User: How can a small protein grip a site where exposed leucines and aromatic rings lie among arginines and bare backbone groups? The target is a flavodoxin-like domain-containing protein from Betaproteobacteria, and the design is a 77-residue minibinder.

Target sequence: MKRILVVCYSRTGRTRRVAEAIALQCDADLDGIKDRVPRQGQLGYLRSALQALLHTTPWIQPARRPVGDYSLVIIGTPVWGWNMASPVRSYLSRYADRCRRVAFFCTCGGAGADKVLADLQRLSGKRALATLALPRQVIDHGQFDEPVAQFVRRFNGQRGESVSGARLAA

Starting binder: QKKEKELRFYKLLFYAVYNRIVEEDDDDDDDDDDDKKKEKKKRFLKLLKFMEDYYKDNGDGKSPEETFKLFMDEMFS

Folding the sequences together gives this model.
């Protein structure tokens, strides 16, 4: 039985909305990364960026889902100061060895998405089955269903198995 | 002058938050390696330089507060 988990950290809900769309399109379970750091307001934004820039690894709540039971774990992060969010760094440090396969997505306001997606693979020690970067504007205007579908097709057997009697190599 | 004073204010704010984060990290970790401290400071100074350049390149015709908001929007999703 193929089981997929989507995990993300989200401060404002943008990354969570993308995670929800991915989970819906590939019938995945969904989990959130939670930490204790206050991140509200302008100072919260600045602290979050500097924490990410400095590669801090805050305490996070233990994962609610048994990560090792999934064939694929999809991990999402906002881009903060050209880096993954600090709680996502903590998650990878703690759980990456338990993941069988991974895919990554990020939400970004400007530059840094390619670097963050590369850093996620490097820190996890795994080559991702797929990556996705979505600009803030695309998310805010609700224009991400098709990019999500393309991302899901990179790892979802339904794409290959929906072709009658034929299987396409990606 | 007003533009320069507001940029200085934001840089001081960045330093204050940076110093607080470094202090918190040191309390729970015996890792006082000079190389790690130098790398963290290097990344922080690179961010400050990027902010200075952003104001120079994008501040014309805008208030310093408006420019700072645009800078923060670019750095965060």
């Amino acid at each position: 039985m193929k089981r997929i988990l989507v995990v993300c950290y989200s401060r404002t809900g943008r990354t969570r909305r993308v995670a929800e769309a991915i989970a819906l399109q590939c019938d995945a379970d969904l989990d959130g990364i939670k930490d204790r750091v206050p991140r509200q307001g302008q100072l919260g934004y600045l602290r979050s960026a500097l924490q990410a820039l400095l590669h801090t690894t805050p305490w996070i709540q233990p994962a609610r889902r048994p990560v090792g039971d999934y064939s694929l774990v999809i991990i999402g992060t906002p881009v903060w100061g050209w880096n993954m969010a600090s709680p996502v760094r903590s998650y990878l440090s703690r759980y990456a060895d338990r993941c069988r396969r991974v895919a990554f997505f990020c939400t970004c306001g400007g530059a840094g998405a390619d670097k963050v997606l590369a850093d996620l693979q490097r820190l996890s020690g795994k080559r991702a089955l797929a990556t996705l970067a979505l600009p803030r504007q695309v998310i805010d205007h609700g224009q991400f269903d098709e990019p999500v579908a393309q991302f899901v097709r990179r790892f979802n057997g339904q794409r290959g198995e929906s072709v009658s009697g034929a299987r396409l190599a990606a | 002058q007003k533009k320069e004073k507001e940029l200085r204010f934001y840089k001081l704010l960045f330093y204050a938050v940076y110093n607080r984060i470094v202090e918190e990290d040191d309390d729970d970790d015996d890792d006082d390696d000079d190389d790690k401290k130098k790398e963290k400071k290097k990344r922080f100074l690179k961010l400050l330089k990027f902010m200075e350049d952003y104001y120079k390149d994008n501040g014309d015709g805008k208030s310093p507060e408006e420019t700072f908001k645009l800078f923060m929007d670019e750095m965060f999703s």

Advisor: It has to cover greasy surface while leaving polar groups with either water or a bonding partner. All structures and outcomes here are computed, not measured. Each step mutates the binder and is compared with the current lead, the best design so far, and only improvements carry forward.

User: Does F14A/M75F undermine what the starting design already does well?

Advisor: Yes, predicted binding weakens. A14 still touches target L46, and F75 keeps the backbone hydrogen bond to target G81 and the packing against G81 and W82. Contacts even appear elsewhere, so the pairings don't explain the loss.

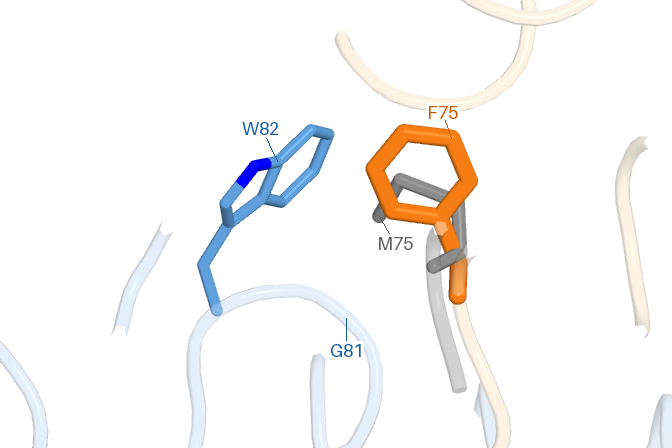
M75F beside target G81 and W82, with the old side chain gray, the new one orange and target residues blue. Only one of the repeated predictions is pictured each time, with dashes for its possible hydrogen bonds; the text counts only contacts that most of the models share.

User: What happens to binding in the F14M/F44I variant?

Advisor: It likely goes down. M14 stays against target L46, while position 44, in the binder's second helix, shifts from target L50 to L53. Two aliphatic side chains may cover these leucines less well than the rings, though neither mutation is tested alone.

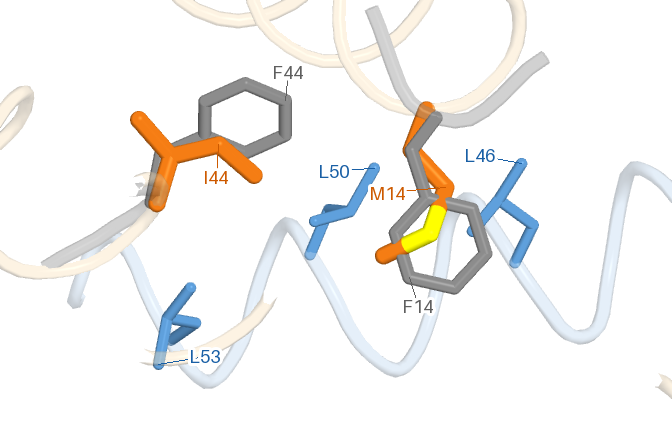
F14M and F44I with target L46, L50 and L53.

User: Does the V22L/D73P variant lose affinity?

Advisor: Yes, predicted affinity falls sharply, and the binder has no reliable placement. In the current lead, V22 only grazes target L54, while D73 forms a salt bridge with target R136. Proline removes that charge and may distort the binder's third helix, though V22L could contribute.

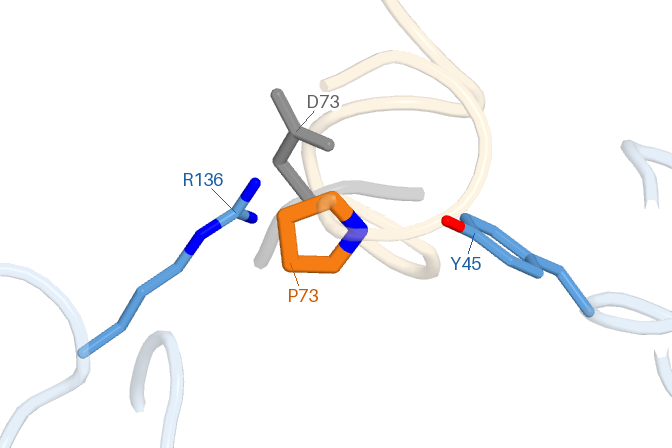
D73P overlaid on the earlier design's pose, near target Y45 and R136.

User: Can you tell me whether I21F/L47Y improves or worsens binding?

Advisor: It greatly worsens predicted binding, leaving the docking uncertain. Binder I21 normally sits against target L50, Q51 and L54, and binder L47 against target L53 and W82. Rigid aromatic rings may be too bulky for one or both spaces.

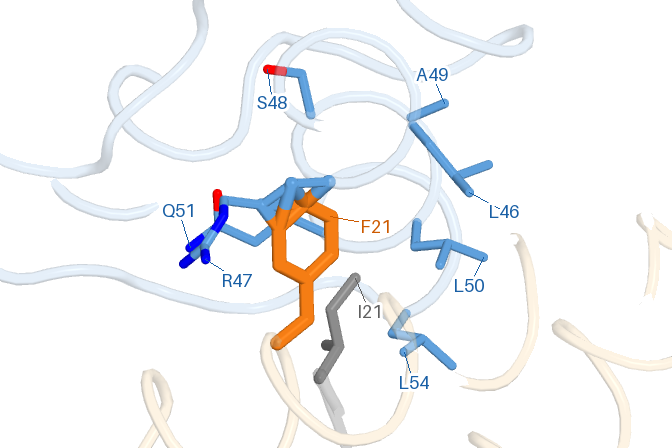
I21F among target residues including L50, Q51 and L54.

User: Relative to the current lead, does F14R/F76Q lose or gain affinity?

Advisor: It is predicted to lose a great deal, with no trustworthy bound arrangement. F14 covers target L46, and F76, in the binder's tail, nestles against target Y45, A49 and W80. Polar replacements probably pay to shed water there and recover little.

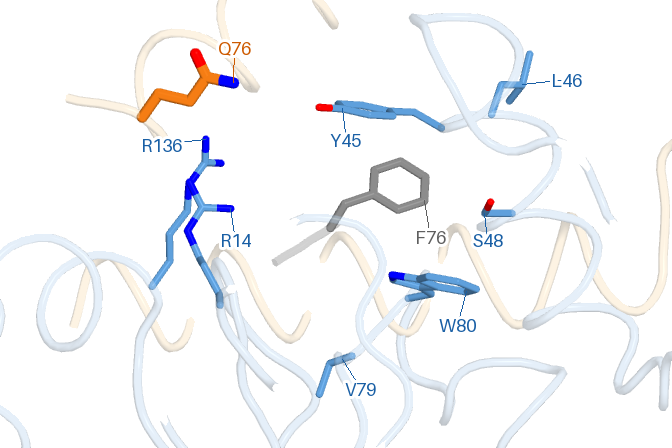
F76Q superimposed on the earlier pose, with target residues including Y45, V79 and W80.

User: Does F14W/L47M undermine the current lead?

Advisor: No, it keeps pace in the predictions. W14 reaches target L50 as well as L46, and M47 retains target L53 and W82. Flexible methionine seems a passable substitute for leucine in this pair, but without a gain neither mutation is kept.

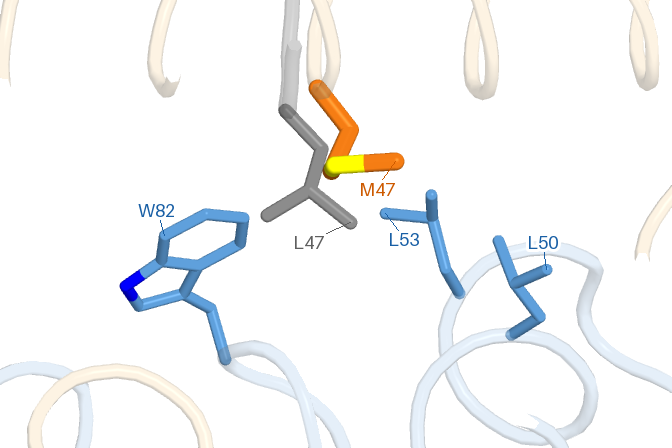
L47M with target L50, L53 and W82.

User: What happens to binding with I21D/F44L?

Advisor: It likely drops steeply, and no convincing complex emerges. Aspartate puts a charge where binder I21 meets target L50 and L54, a plausible penalty. F44L also takes a ring away from target L50, so the blame can't be divided.

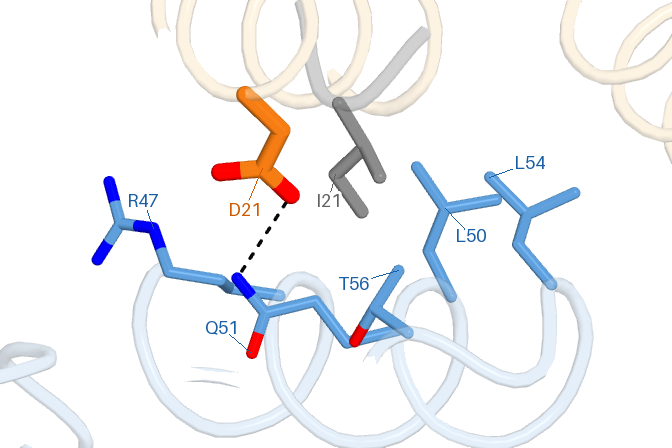
I21D with target R47, L50, Q51, L54 and T56.

User: Does the F50W/F68K variant lose affinity?

Advisor: Yes, computed affinity is lost. Binder W50 rests on target W82 as the phenylalanine does, and K68 turns a glancing contact with target Q42 into a hydrogen bond. Binder R43 also gains one to target H55. Such bonds compete with water and may be worth little, but the contacts give no clear cause.

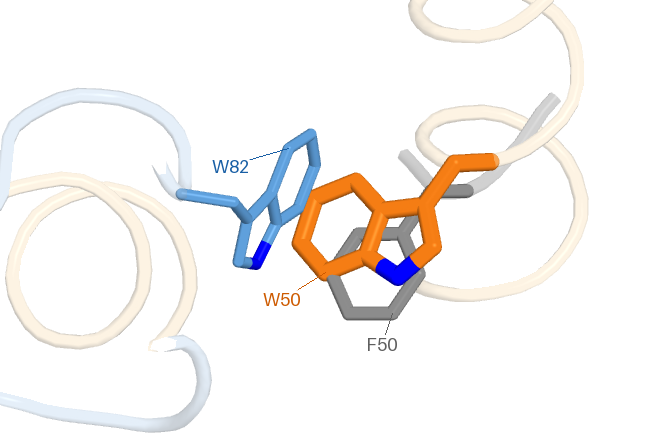
F50W beside target W82.

User: Does I21V/F76L improve or worsen binding?

Advisor: It improves predicted binding, and this variant becomes the current lead. V21 keeps target Q51 and L54 but lets go of L50, which binder L47 now reaches. L76 retains target Y45, A49 and W80, and binder F68 settles against target Q42. Smaller side chains that remain hydrophobic may let the binder seat better, though either mutation could be responsible.

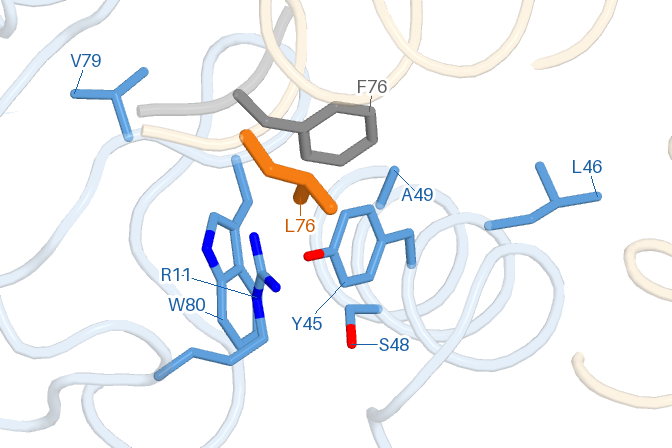
F76L among target residues including Y45, A49 and W80.

User: Does E24F/K46R gain or lose affinity against this new lead?

Advisor: It is expected to lose affinity. Binder E24 gives up its salt bridge to target R47, and F24 finds no lasting partner. Neither lysine nor arginine at binder position 46 engages steadily. Binder D25 picks up target R47 and Q51, but binder L13 slips off target L46, so the compensation may be incomplete.

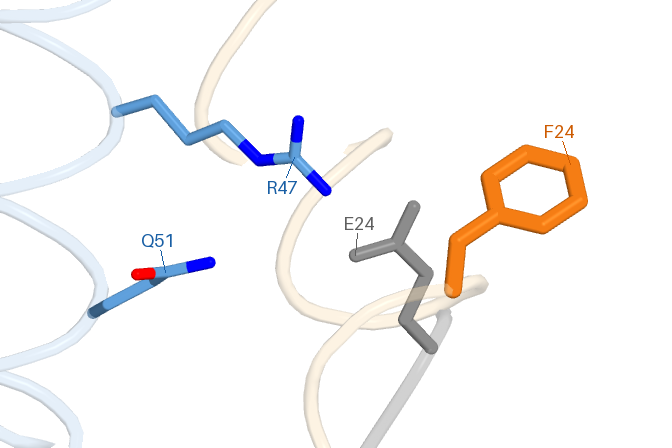
E24F near target R47 and Q51.

User: Does K40Y/R43K undermine what the current lead does well?

Advisor: Yes, modelled binding suffers. Y40 still lies against target L54. K43 preserves the hydrogen bond to the backbone of target L53 but trades target H55 for L54, and binder L13 loses target L46. Arginine's broad, flat tip may suit the end of this target helix better.

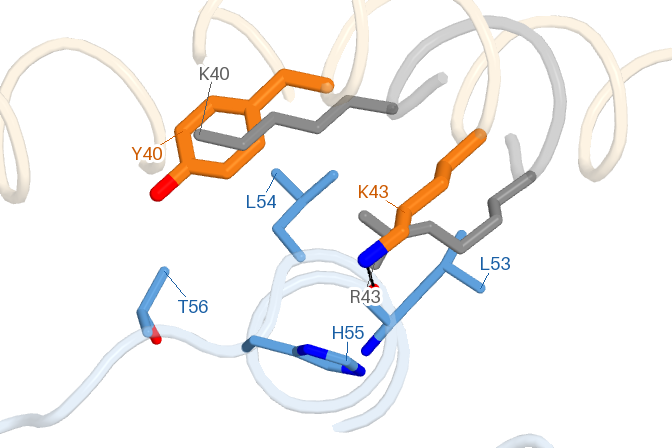
R43K and K40Y with target L53, L54, H55 and T56.

User: What happens to binding in the F14L/R43S variant?

Advisor: It likely goes down. L14 keeps target L46 and S43 touches target L53, but the hydrogen bond to that backbone and the contact with target H55 vanish. Serine is probably too short. Binder L13 and F68 also part from target L43 and Q42, respectively.

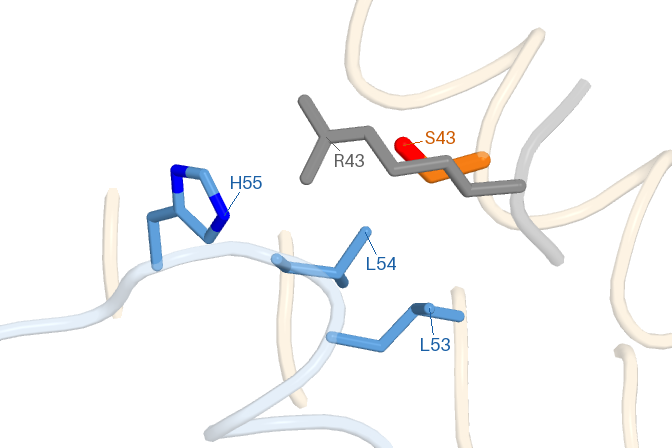
R43S with target L53, L54 and H55.

User: Does D73T/L76D cost affinity?

Advisor: Yes, the predicted loss is large, and the binder's position becomes uncertain. D73 only brushes target Y45 and R136 in the current lead, whereas L76 lies against target Y45, A49 and W80. Putting a carboxylate in that hydrophobic niche is the likelier problem, echoing the F76Q step.

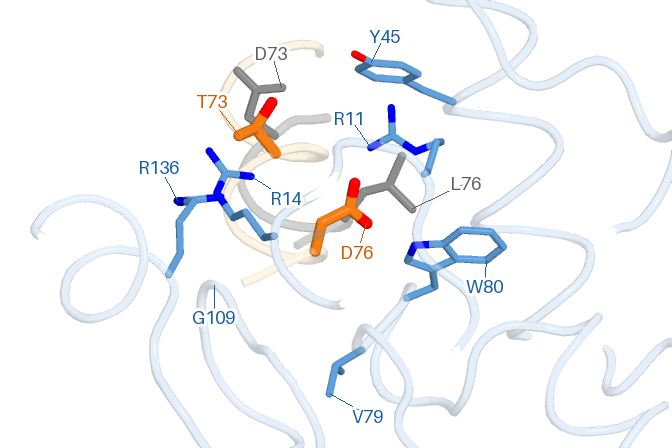
L76D and D73T overlaid on the earlier pose, with target residues including Y45, W80 and R136.

User: Can you tell me whether D28K/K69Y improves or worsens binding?

Advisor: It improves computed binding, and both mutations join the current lead. Where K69 has no steady partner, Y69 lies against target G41, Q42 and Y45 and hydrogen-bonds to the Q42 backbone. Position 28 makes no lasting contact before or after, so tyrosine's ring and hydroxyl are the more visible explanation, although the charge reversal could matter too. Elsewhere, binder V21 reaches target L50, and binder L13 loses target L43.

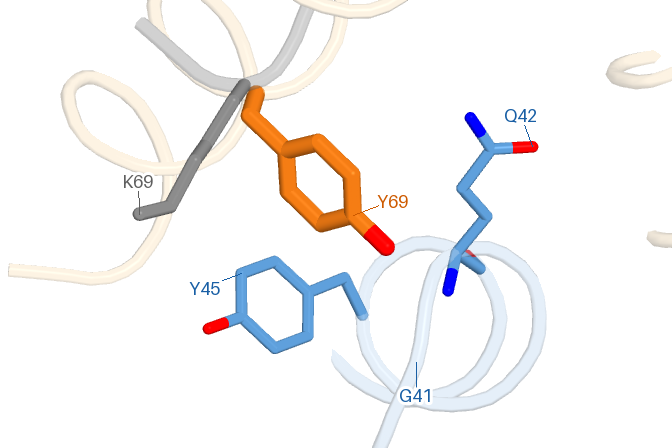
K69Y with target G41, Q42 and Y45.

User: Relative to that lead, does M72N/M75D lose or gain affinity?

Advisor: It loses heavily in the prediction, which offers no dependable complex. Binder M72 covers target Y45 and L46, and binder M75 covers target G81 and W82. Short polar side chains probably can't replace that packing, and may also unsettle the backbone hydrogen bond to target G81.

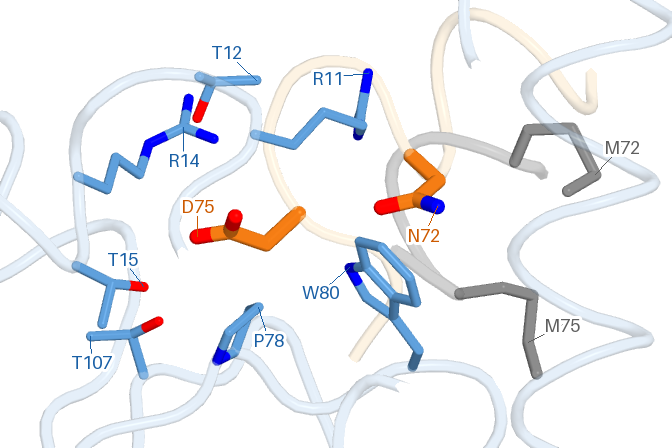
M75D and M72N superimposed on the earlier pose, with target residues including R11, P78, W80 and T107.

User: Does D25Y/R43F undermine the current lead?

Advisor: Yes, predicted binding deteriorates badly, and no placement is credible. Binder D25 normally touches target T56, while binder R43 bonds to the backbone of target L53. A phenylalanine side chain cannot make that bond, which may matter alongside the added bulk at position 25.

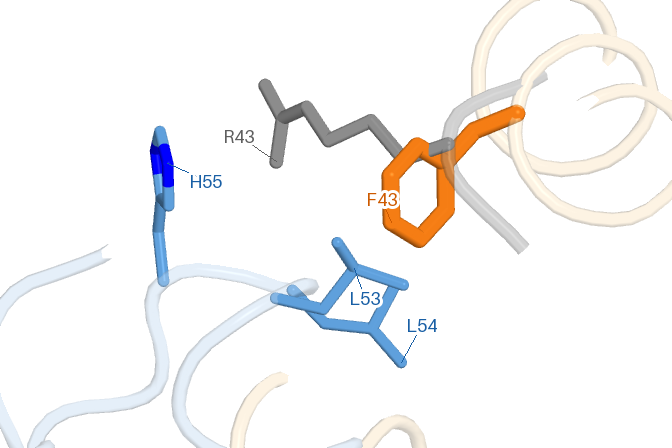
R43F laid over the earlier pose, beside target L53, L54 and H55.

User: What happens to binding with F14V/F68L?

Advisor: It likely falls a long way, with the bound geometry unresolved. The mutations remove rings from target L46 and Q42, respectively. Valine's branching is unfavorable in helices, and F68 may support the binder's own fold, but both explanations are conjecture.

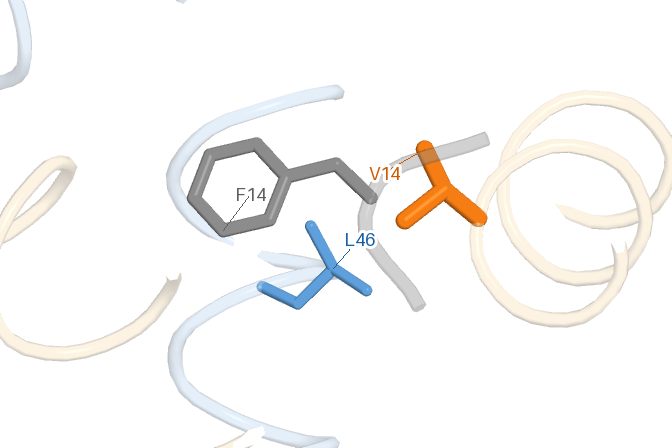
F14V beside target L46.

User: Does the F14A/Y18F variant lose affinity?

Advisor: No, it gains predicted affinity and becomes the current lead. A14 still touches target L46, while F18 adds target L50 to the existing L54 contact. Binder Y10 now hydrogen-bonds to target Q42 and binder L13 regains target L43, though binder L47 leaves target W82. Dropping the hydroxyl may suit the leucine patch, and alanine may let the first helix settle. F14A fares worse alongside M75F, so its partner or background seems to matter.

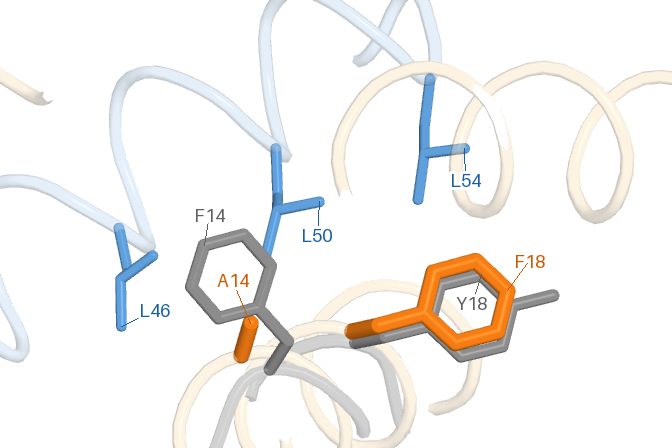
Y18F and F14A with target L46, L50 and L54.

User: Which design comes out best overall?

Advisor: That one, carrying F14A/Y18F/I21V/D28K/K69Y/F76L. Its predicted binding is far better than the starting design's, and its interface is modelled with confidence.

Final binder: QKKEKELRFYKLLAYAVFNRVVEEDDDKDDDDDDDKKKEKKKRFLKLLKFMEDYYKDNGDGKSPEETFYLFMDEMLS

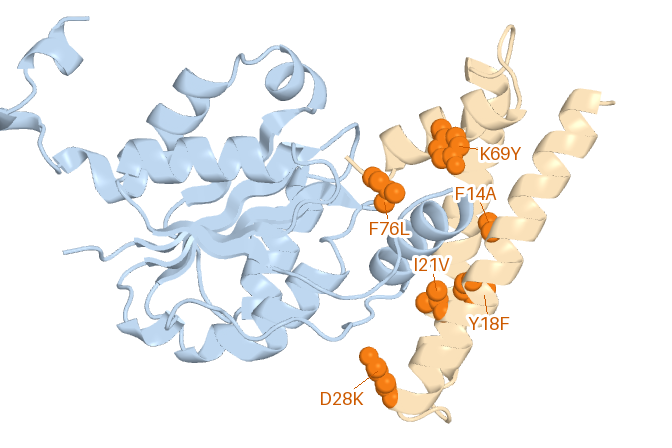
The whole final complex, with the target pale blue, the binder pale orange and side chains that differ from the start as orange spheres.

User: What does this target want from a binder?

Advisor: The predictions favor hydrophobic cover for target L43, L46, L50, L53 and L54, supplied by binder L13, V17, F18, V21, F44 and L47. A compact aliphatic residue seems to suit position 21. Position 14 follows no simple size rule, since alanine appears in both a gain and a loss, and tryptophan in a neutral step.

Around target Y45, W80 and W82, they favor nonpolar side chains such as binder F50, M72, M75 and L76, with aromatic F68 and Y69 beside target Q42. Polar contacts complete the interface: binder R43 bonds to the backbone of target L53 and to H55, binder K28 now reaches the backbone of target T57, and binder E74 pairs with target R136. The backbones of binder M75 and S77 bond to target G81 and V79.

The predictions disfavor polar or charged replacements at binder positions 21, 72, 75 and 76, aromatic bulk at 21 and 47, proline in the third helix, and every tested replacement of R43. Because the mutations come in pairs, each preference is an inference, but together they point to well-fitting hydrophobic side chains edged by hydrogen bonds to the target's backbone.